The starting design is a nanobody modelled against the sulfur carrier subunit of a bacterial molybdopterin synthase.

Target: MKILFFGRLKDITGVEEIEINGHENLESLKKFLIEKFPGLRREVFTIAINFEIAGDDIKLKQDDEIALLPPIAGG

Starting design: QVQLQESGGGLVQPGGSLRLSCAASGRTSSTLAMSWFRQAPGKEREFVAVAYVRGGIKFYADSVQGRFTVSRDDAKNTVYLQMNSLKPEDTAVYYCAIYLEDNRTPEPDYWGQGTQVTVSA

A model of the two together, with the target as the first chain:
């Protein structure tokens, strides 16, 4: 699965994107990302899956594209 | 500094369509997203739609989902709002706004001057 970082989140991770093995849910994915990029622990961000804002109970697929977005208007 | 110029507003009957445009000029190479807001008389300004420069990512307010489409022409630094199936409650001043890559707040970095959309029989 591909993970995209936007805005200030790119500065924290140092990369625009990464490709990783799939996770089944957002909790597992968030835990992995914070372990890999500890600076994300203190950040507030929105998650979009395949160009749509993710619900809390969304199941993830291996070919999903996931964006971490800075919190801006719209939520 | 960025300047935003909206156009395409007007008077339309219920069920009609309009297309708004917003051209950005100035330091636009660091754009994160461009968005549309609206403000009806006596109401607070509300979010309508946003288009991110990367990834094809777009979001819409619930009240316009399925009726409005936001799009962007990268070469022209222009964002569009296609408004279909317009209703009287869509009547408002529509504002273009821009978020730069170094934005640190929920608020847009720059706003346009607004364009009036009126939906009336």
């Amino acid at each position: 699965m591909k993970i995209l970082f936007f805005g200030r989140l790119k500065d924290i991770t140092g990369v625009e994107e990464i490709e990783i093995n799939g996770h089944e849910n957002l909790e597992s994915l968030k835990k992995f990302l914070i372990e890999k990029f500890p600076g994300l622990r203190r950040e507030v961000f929105t998650i979009a899956i395949n160009f749509e804002i993710a619900g809390d109970d969304i199941k993830l697929k291996q070919d999903d594209e996931i964006a971490l977005l800075p919190p801006i208007a719209g939520g | 500094q960025v300047q935003l110029q909206e156009s395409g507003g007007g008077l339309v009957q219920p069920g009609g369509s309009l297309r708004l445009s917003c051209a950005a000029s100035g330091r636009t190479s660091s754009t994160l997203a461009m968005s549309w807001f609206r403000q009806a008389p006596g109401k607070e300004r509300e979010f309508v739609a946003v288009a991110y420069v990367r990834g094809g990512i777009k979001f819409y307010a619930d009240s316009v989902q399925g009726r409005f489409t936001v799009s962007r022409d990268d070469a022209k630094n222009t964002v569009y709002l296609q408004m279909n199936s317009l209703k009287p409650e869509d009547t408002a001043v529509y504002y273009c706004a821009i978020y730069l890559e170094d934005n640190r707040t929920p608020e847009p970095d720059y706003w346009g001057q607004g364009t009036q959309v009126t939906v009336s029989a």

Numbering is sequential along each chain, not by an antibody scheme. Binder CDR2 residues Y52, I57 and F59 cover a hydrophobic patch that includes target F6, F51, I53 and L69. CDR3 and framework residues F37 and F47 meet the target's C-terminal tail, while binder E101 forms a salt bridge with target K10. Every structure and binding effect described here is computed, not measured. Each variant is compared with the parent sequence, the best design so far.

Y99T with N103Y, both in CDR3, is predicted to impair binding. In the parent sequence, binder Y99 rests against target I72, which N103 only grazes. The variant has no reliable pose, so its contacts cannot explain the result.

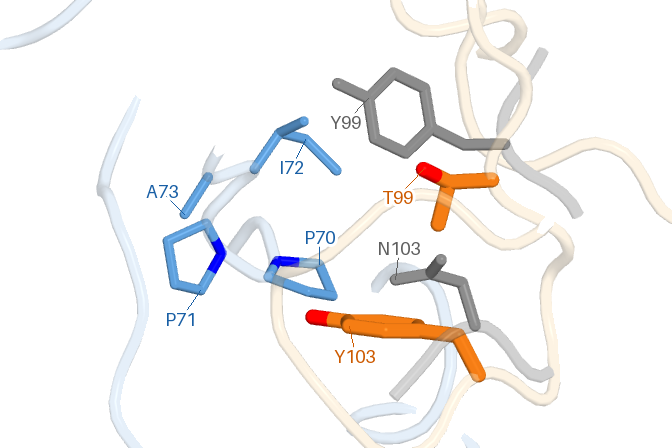
Y99T and N103Y near target P70 to A73, with old side chains gray, new ones orange and target residues blue. The close-ups each come from a single predicted structure, whose polar contacts are dashed; some don't hold up in repeat predictions, and the text doesn't count them.

With S35T in CDR1 and F59H in CDR2, the modelled interface improves. Binder position 35 makes no persistent contact either way. F59 lies against target A48, E52, I53 and L69, whereas the smaller, more polar histidine keeps only I53. Binder V50 and P106 gain target I72 as Y52 loses it, and I57 reaches target A48. This repacking may explain the gain, though neither edit is isolated. Both are carried forward.

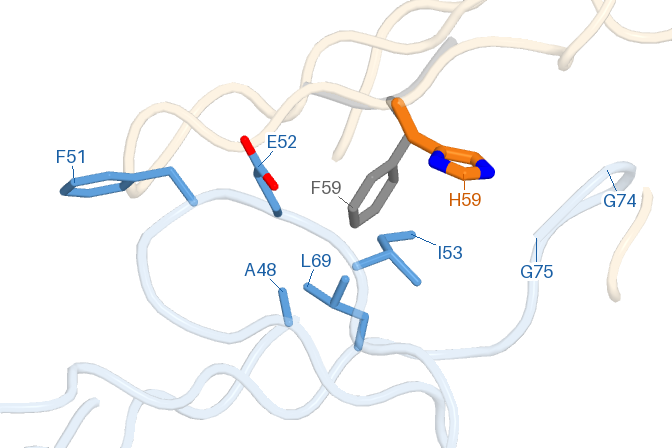
F59H beside target A48, E52, I53 and L69.

G55A in CDR2 is expected to enhance affinity. The glycine only brushes target F6, but the added methyl group settles against its ring, plausibly filling a small hydrophobic gap. Binder L32 and Y52 let go of F6, and R54 loses a hydrogen bond, but Y52 gains one to the target P70 backbone and F47 reaches target I72 and G75. The edit joins the parent sequence.

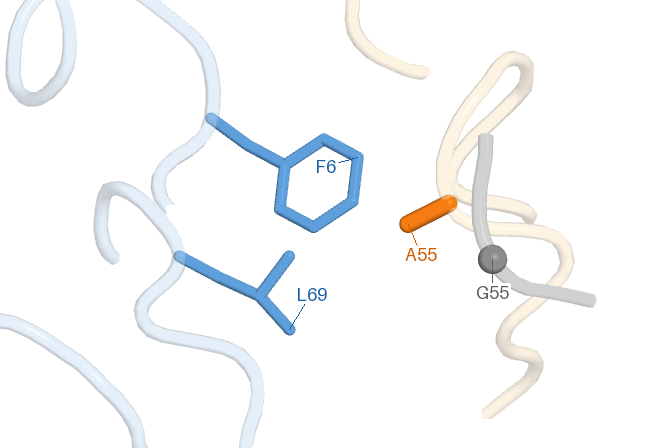
G55A with target F6 and L69.

The CDR2 pair V50T and G56H is predicted to strengthen binding. Threonine, similar in shape to valine, keeps the contact with target I72, and histidine, like glycine, scarcely reaches target F51. Binder H59 gains target G75, but these small differences do not clearly explain the result. Both edits are kept.

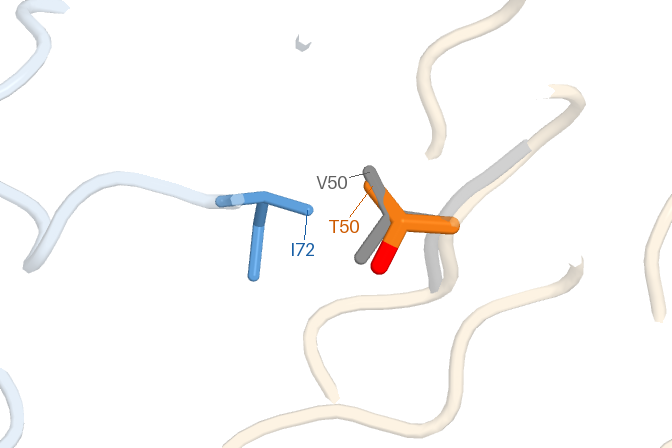
V50T next to target I72.

When R104E and P106G are combined in CDR3, the modelled interface deteriorates sharply. Glutamate retains the arginine's contact with target R8 and adds a salt bridge. Glycine keeps the backbone hydrogen bond to target A73 but loses the proline's packing there, and binder F47 and H59 release target G75. The new charge pair apparently cannot offset a looser hold on the tail.

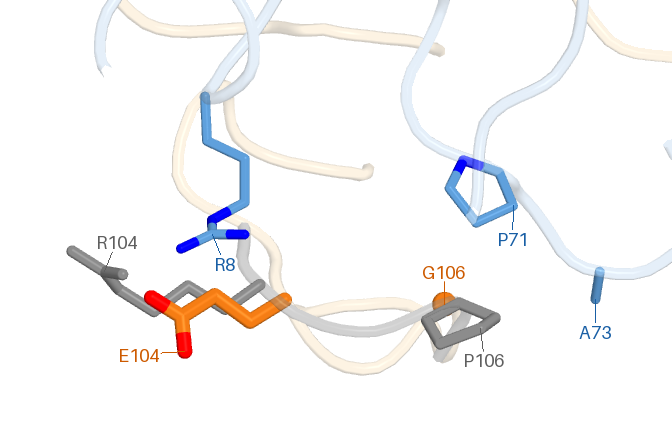
R104E and P106G with target R8, P71 and A73.

P106G alone is expected to reduce affinity. The hydrogen bond to target A73 again survives while the packing disappears, and binder H59 loses target G75. The proline ring probably contributes both contact surface and loop rigidity.

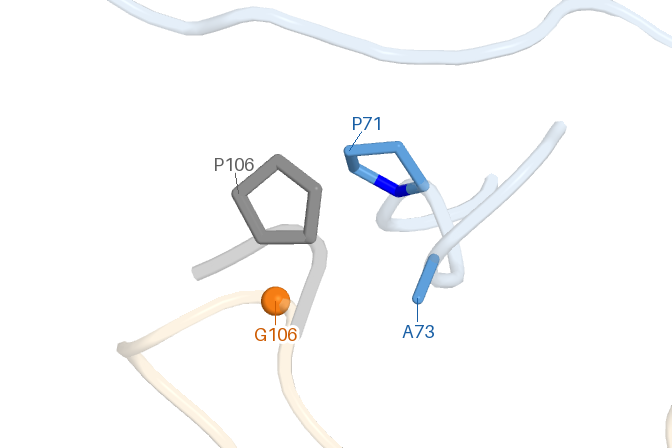
P106G near target P71 and A73.

Y99R together with N103D is predicted to weaken binding greatly. Arginine still lies against target I72, but hydrogen bonds to the backbone of target P71 where tyrosine bonds to A73. Aspartate loses the backbone hydrogen bond that N103 makes to target R8, and binder F47 releases target G74 and G75. Either edit could be responsible.

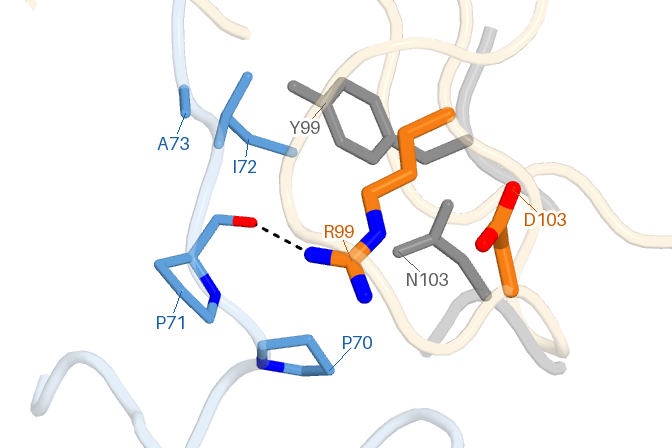
Y99R and N103D alongside target P70 to A73.

Pairing I57V in CDR2 with P106G leaves predicted binding about the same. Valine keeps the isoleucine's contacts with target F51, I53 and L69 and adds A48. Glycine loses steady contact with the target, while binder A33 and T35 gain target I72. Since P106G alone is unfavorable, valine may be compensating. The parent sequence is unchanged.

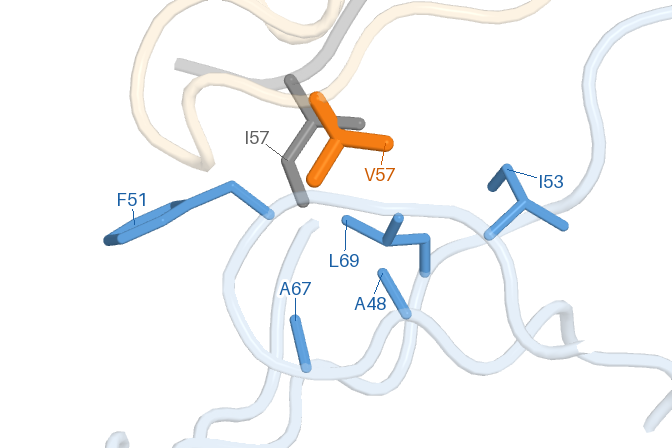
I57V among target A48, F51, I53 and L69.

For I57V with Y99I, expected affinity is essentially unchanged. Valine again adds target A48. Isoleucine at 99 maintains contact with target I72 but has no hydroxyl, and both this position and P106 lose their hydrogen bonds to target A73. A new salt bridge between binder R104 and target D11 may help balance the losses.

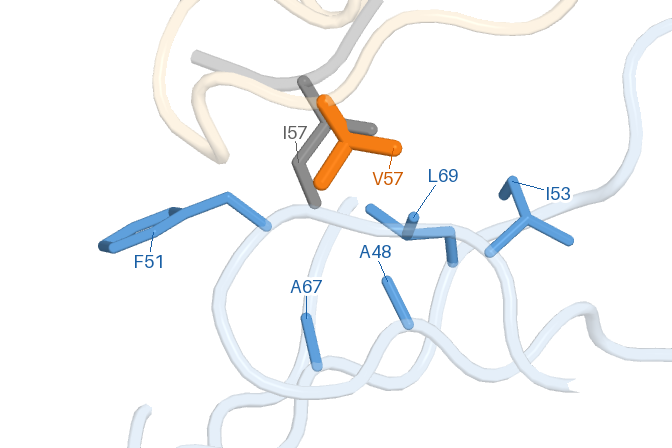
I57V with target A48, F51, I53 and L69.

I57V combined with L100E in CDR3 also makes little difference to the modelled interface. Neither leucine nor glutamate at 100 touches the target consistently, which may be why a charge is tolerated. Valine adds target A48 as before, while binder F47 and H59 lose target G75. Neither edit is adopted.

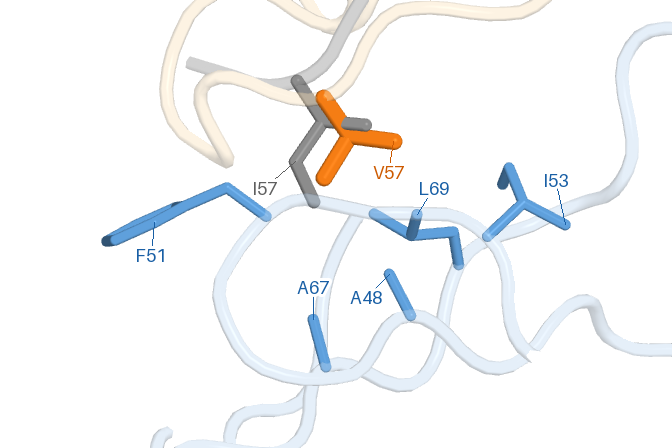
I57V facing target A48, F51, I53 and L69.

By itself, Y99I is predicted to impair binding severely. Contact with target I72 persists, but the hydrogen bond to A73 is gone, binder F47 loses target G74 and G75, and H59 loses G75. Tyrosine seems to help position the tail, although the neutral result with I57V shows that its importance depends on context.

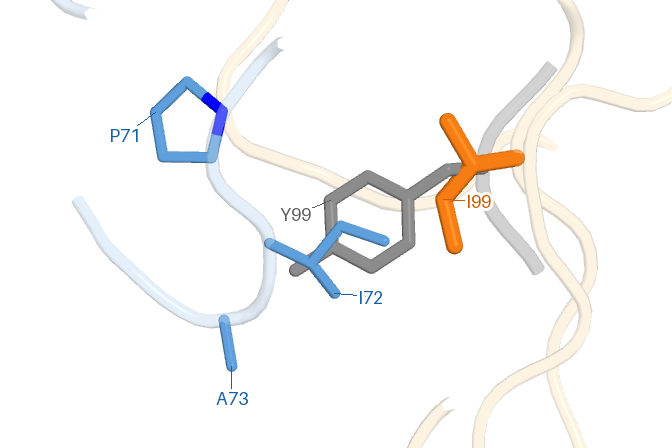
Y99I beside target P71, I72 and A73.

With Y99I and R104E together, the modelled interface deteriorates. Isoleucine again lacks the bond to target A73, and binder F47 loses target I72, G74 and G75. Unlike arginine, glutamate hardly reaches target R8, so no salt bridge forms. The contacts do not explain why the loss is milder than for Y99I alone.

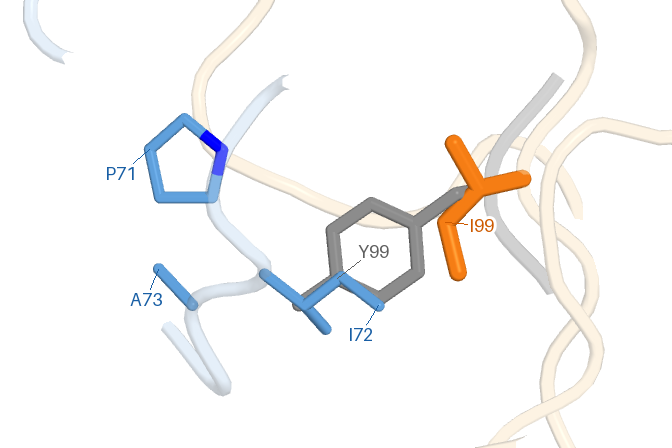
Y99I shown with target P71, I72 and A73.

A55I with P106G is expected to reduce affinity substantially. Isoleucine touches target F6 as alanine does, but binder Y52 loses its bond to target P70, and glycine gives up both the bond and the packing at target A73. The loss exceeds that of P106G alone, suggesting that a branched side chain crowds position 55.

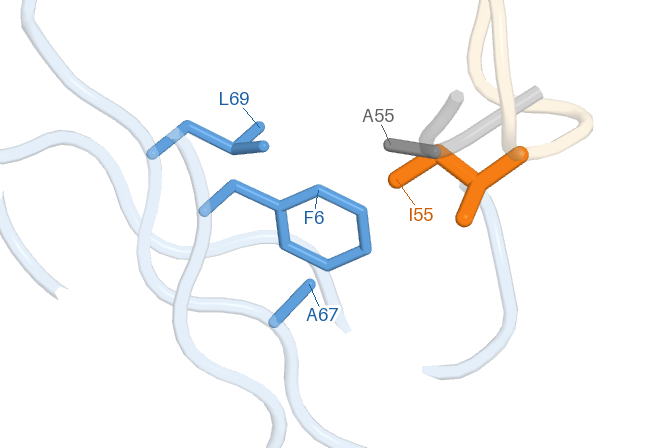
A55I with target F6, A67 and L69.

The single edit P106D is predicted to weaken binding. Like glycine, aspartate preserves the backbone hydrogen bond to target A73 without the proline's packing, and binder H59 loses target G75. The bond alone appears insufficient.

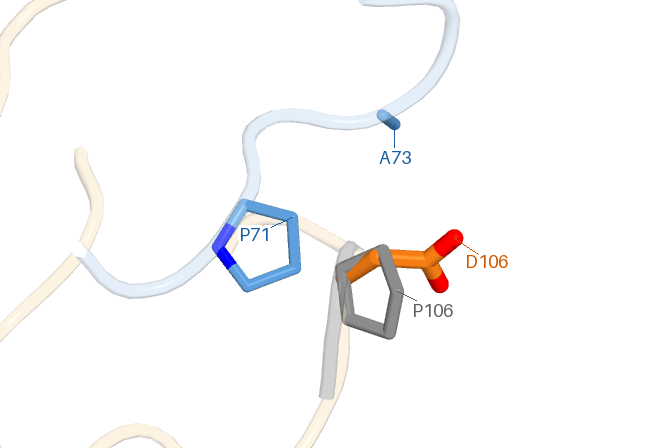
P106D next to target P71 and A73.

Combining L32N in CDR1 with P106G is predicted to impair binding strongly. Asparagine keeps the leucine's contact with target P70, and glycine retains only the hydrogen bond at target A73. Binder Y52 loses its bond to P70, and F47 loses target I72. As this fares worse than P106G alone, a polar amide may suit the nonpolar P70 ring poorly.

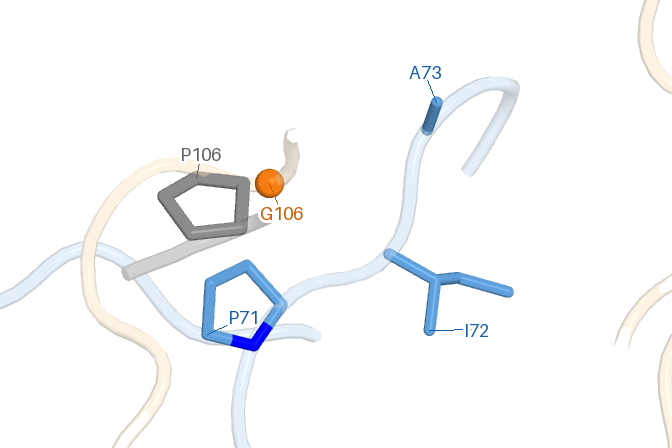
P106G near target P71, I72 and A73.

Under the CDR2 edits Y52A and H56F, the modelled interface deteriorates markedly. Tyrosine lies against target L69 and I72 and bonds to the P70 backbone, whereas alanine only skims I72. Phenylalanine makes firmer contact with target F51 than histidine does, but binder A55 loses target F6. Removing the tyrosine is the likelier cause, though it is not tested alone.

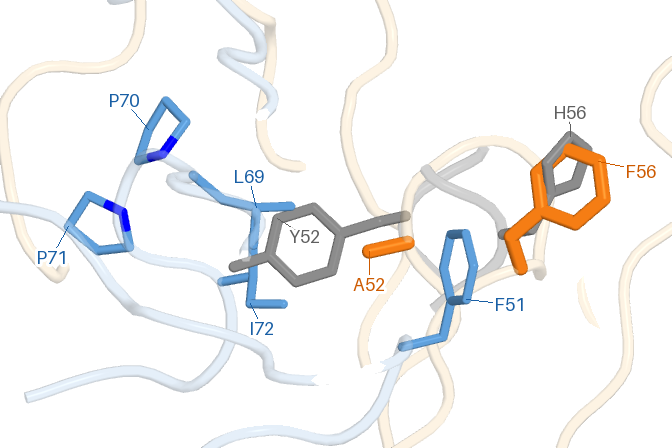
Y52A and H56F with target F51, L69, P70 and I72.

A55D with R104N is expected to reduce affinity greatly. In the parent sequence, these positions touch target F6 and R8, respectively. A carboxylate beside the F6 ring could be costly to bury, but the variant yields no dependable pose to support that explanation.

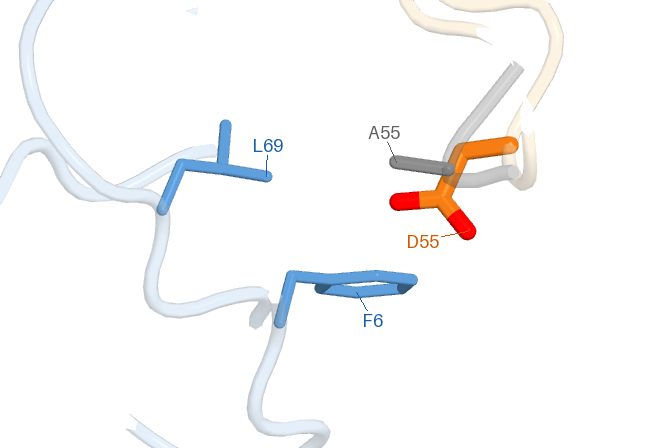
A55D near target F6 and L69, with the variant laid onto the parent's pose.

The best design overall carries S35T, V50T, G55A, G56H and F59H. It is predicted to bind far better than the starting design, with moderate confidence in the modelled interface.

Final design: QVQLQESGGGLVQPGGSLRLSCAASGRTSSTLAMTWFRQAPGKEREFVATAYVRAHIKHYADSVQGRFTVSRDDAKNTVYLQMNSLKPEDTAVYYCAIYLEDNRTPEPDYWGQGTQVTVSA

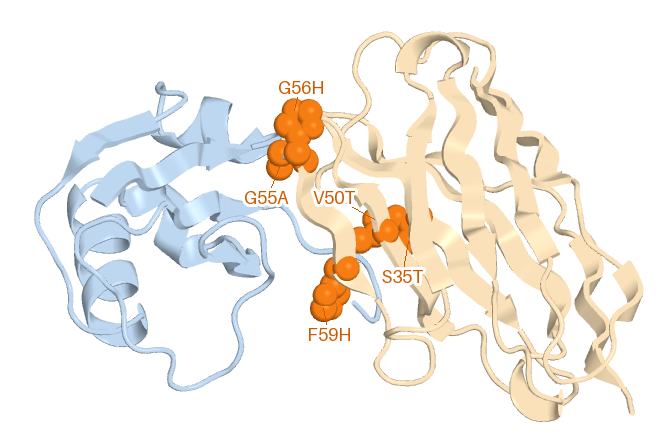
The final complex, with the target pale blue, the binder pale orange and side chains that differ from the start as orange spheres.

The predictions favor a binder that covers the target's hydrophobic patch and holds its C-terminal tail. On the patch, they favor a small nonpolar alanine at binder position 55 against target F6, isoleucine or valine at 57 against target F51, I53 and L69, and histidine at 59 between target I53 and G75. Along the tail, they favor tyrosines at binder 52 and 99, which combine packing on target I72 with hydrogen bonds to the target backbone, and proline at 106 against target A73. Binder L32, T50, F37 and F47 complete this surface, and E101 pairs with target K10, although the last three are never varied.

On the evidence of paired edits, bulk or charge at binder 55, a polar residue at 32 and truncation at 52 are best avoided. Replacing Y99 or P106 is unfavorable except alongside I57V, and an acidic residue at 104 brings no consistent predicted benefit despite the nearby target R8.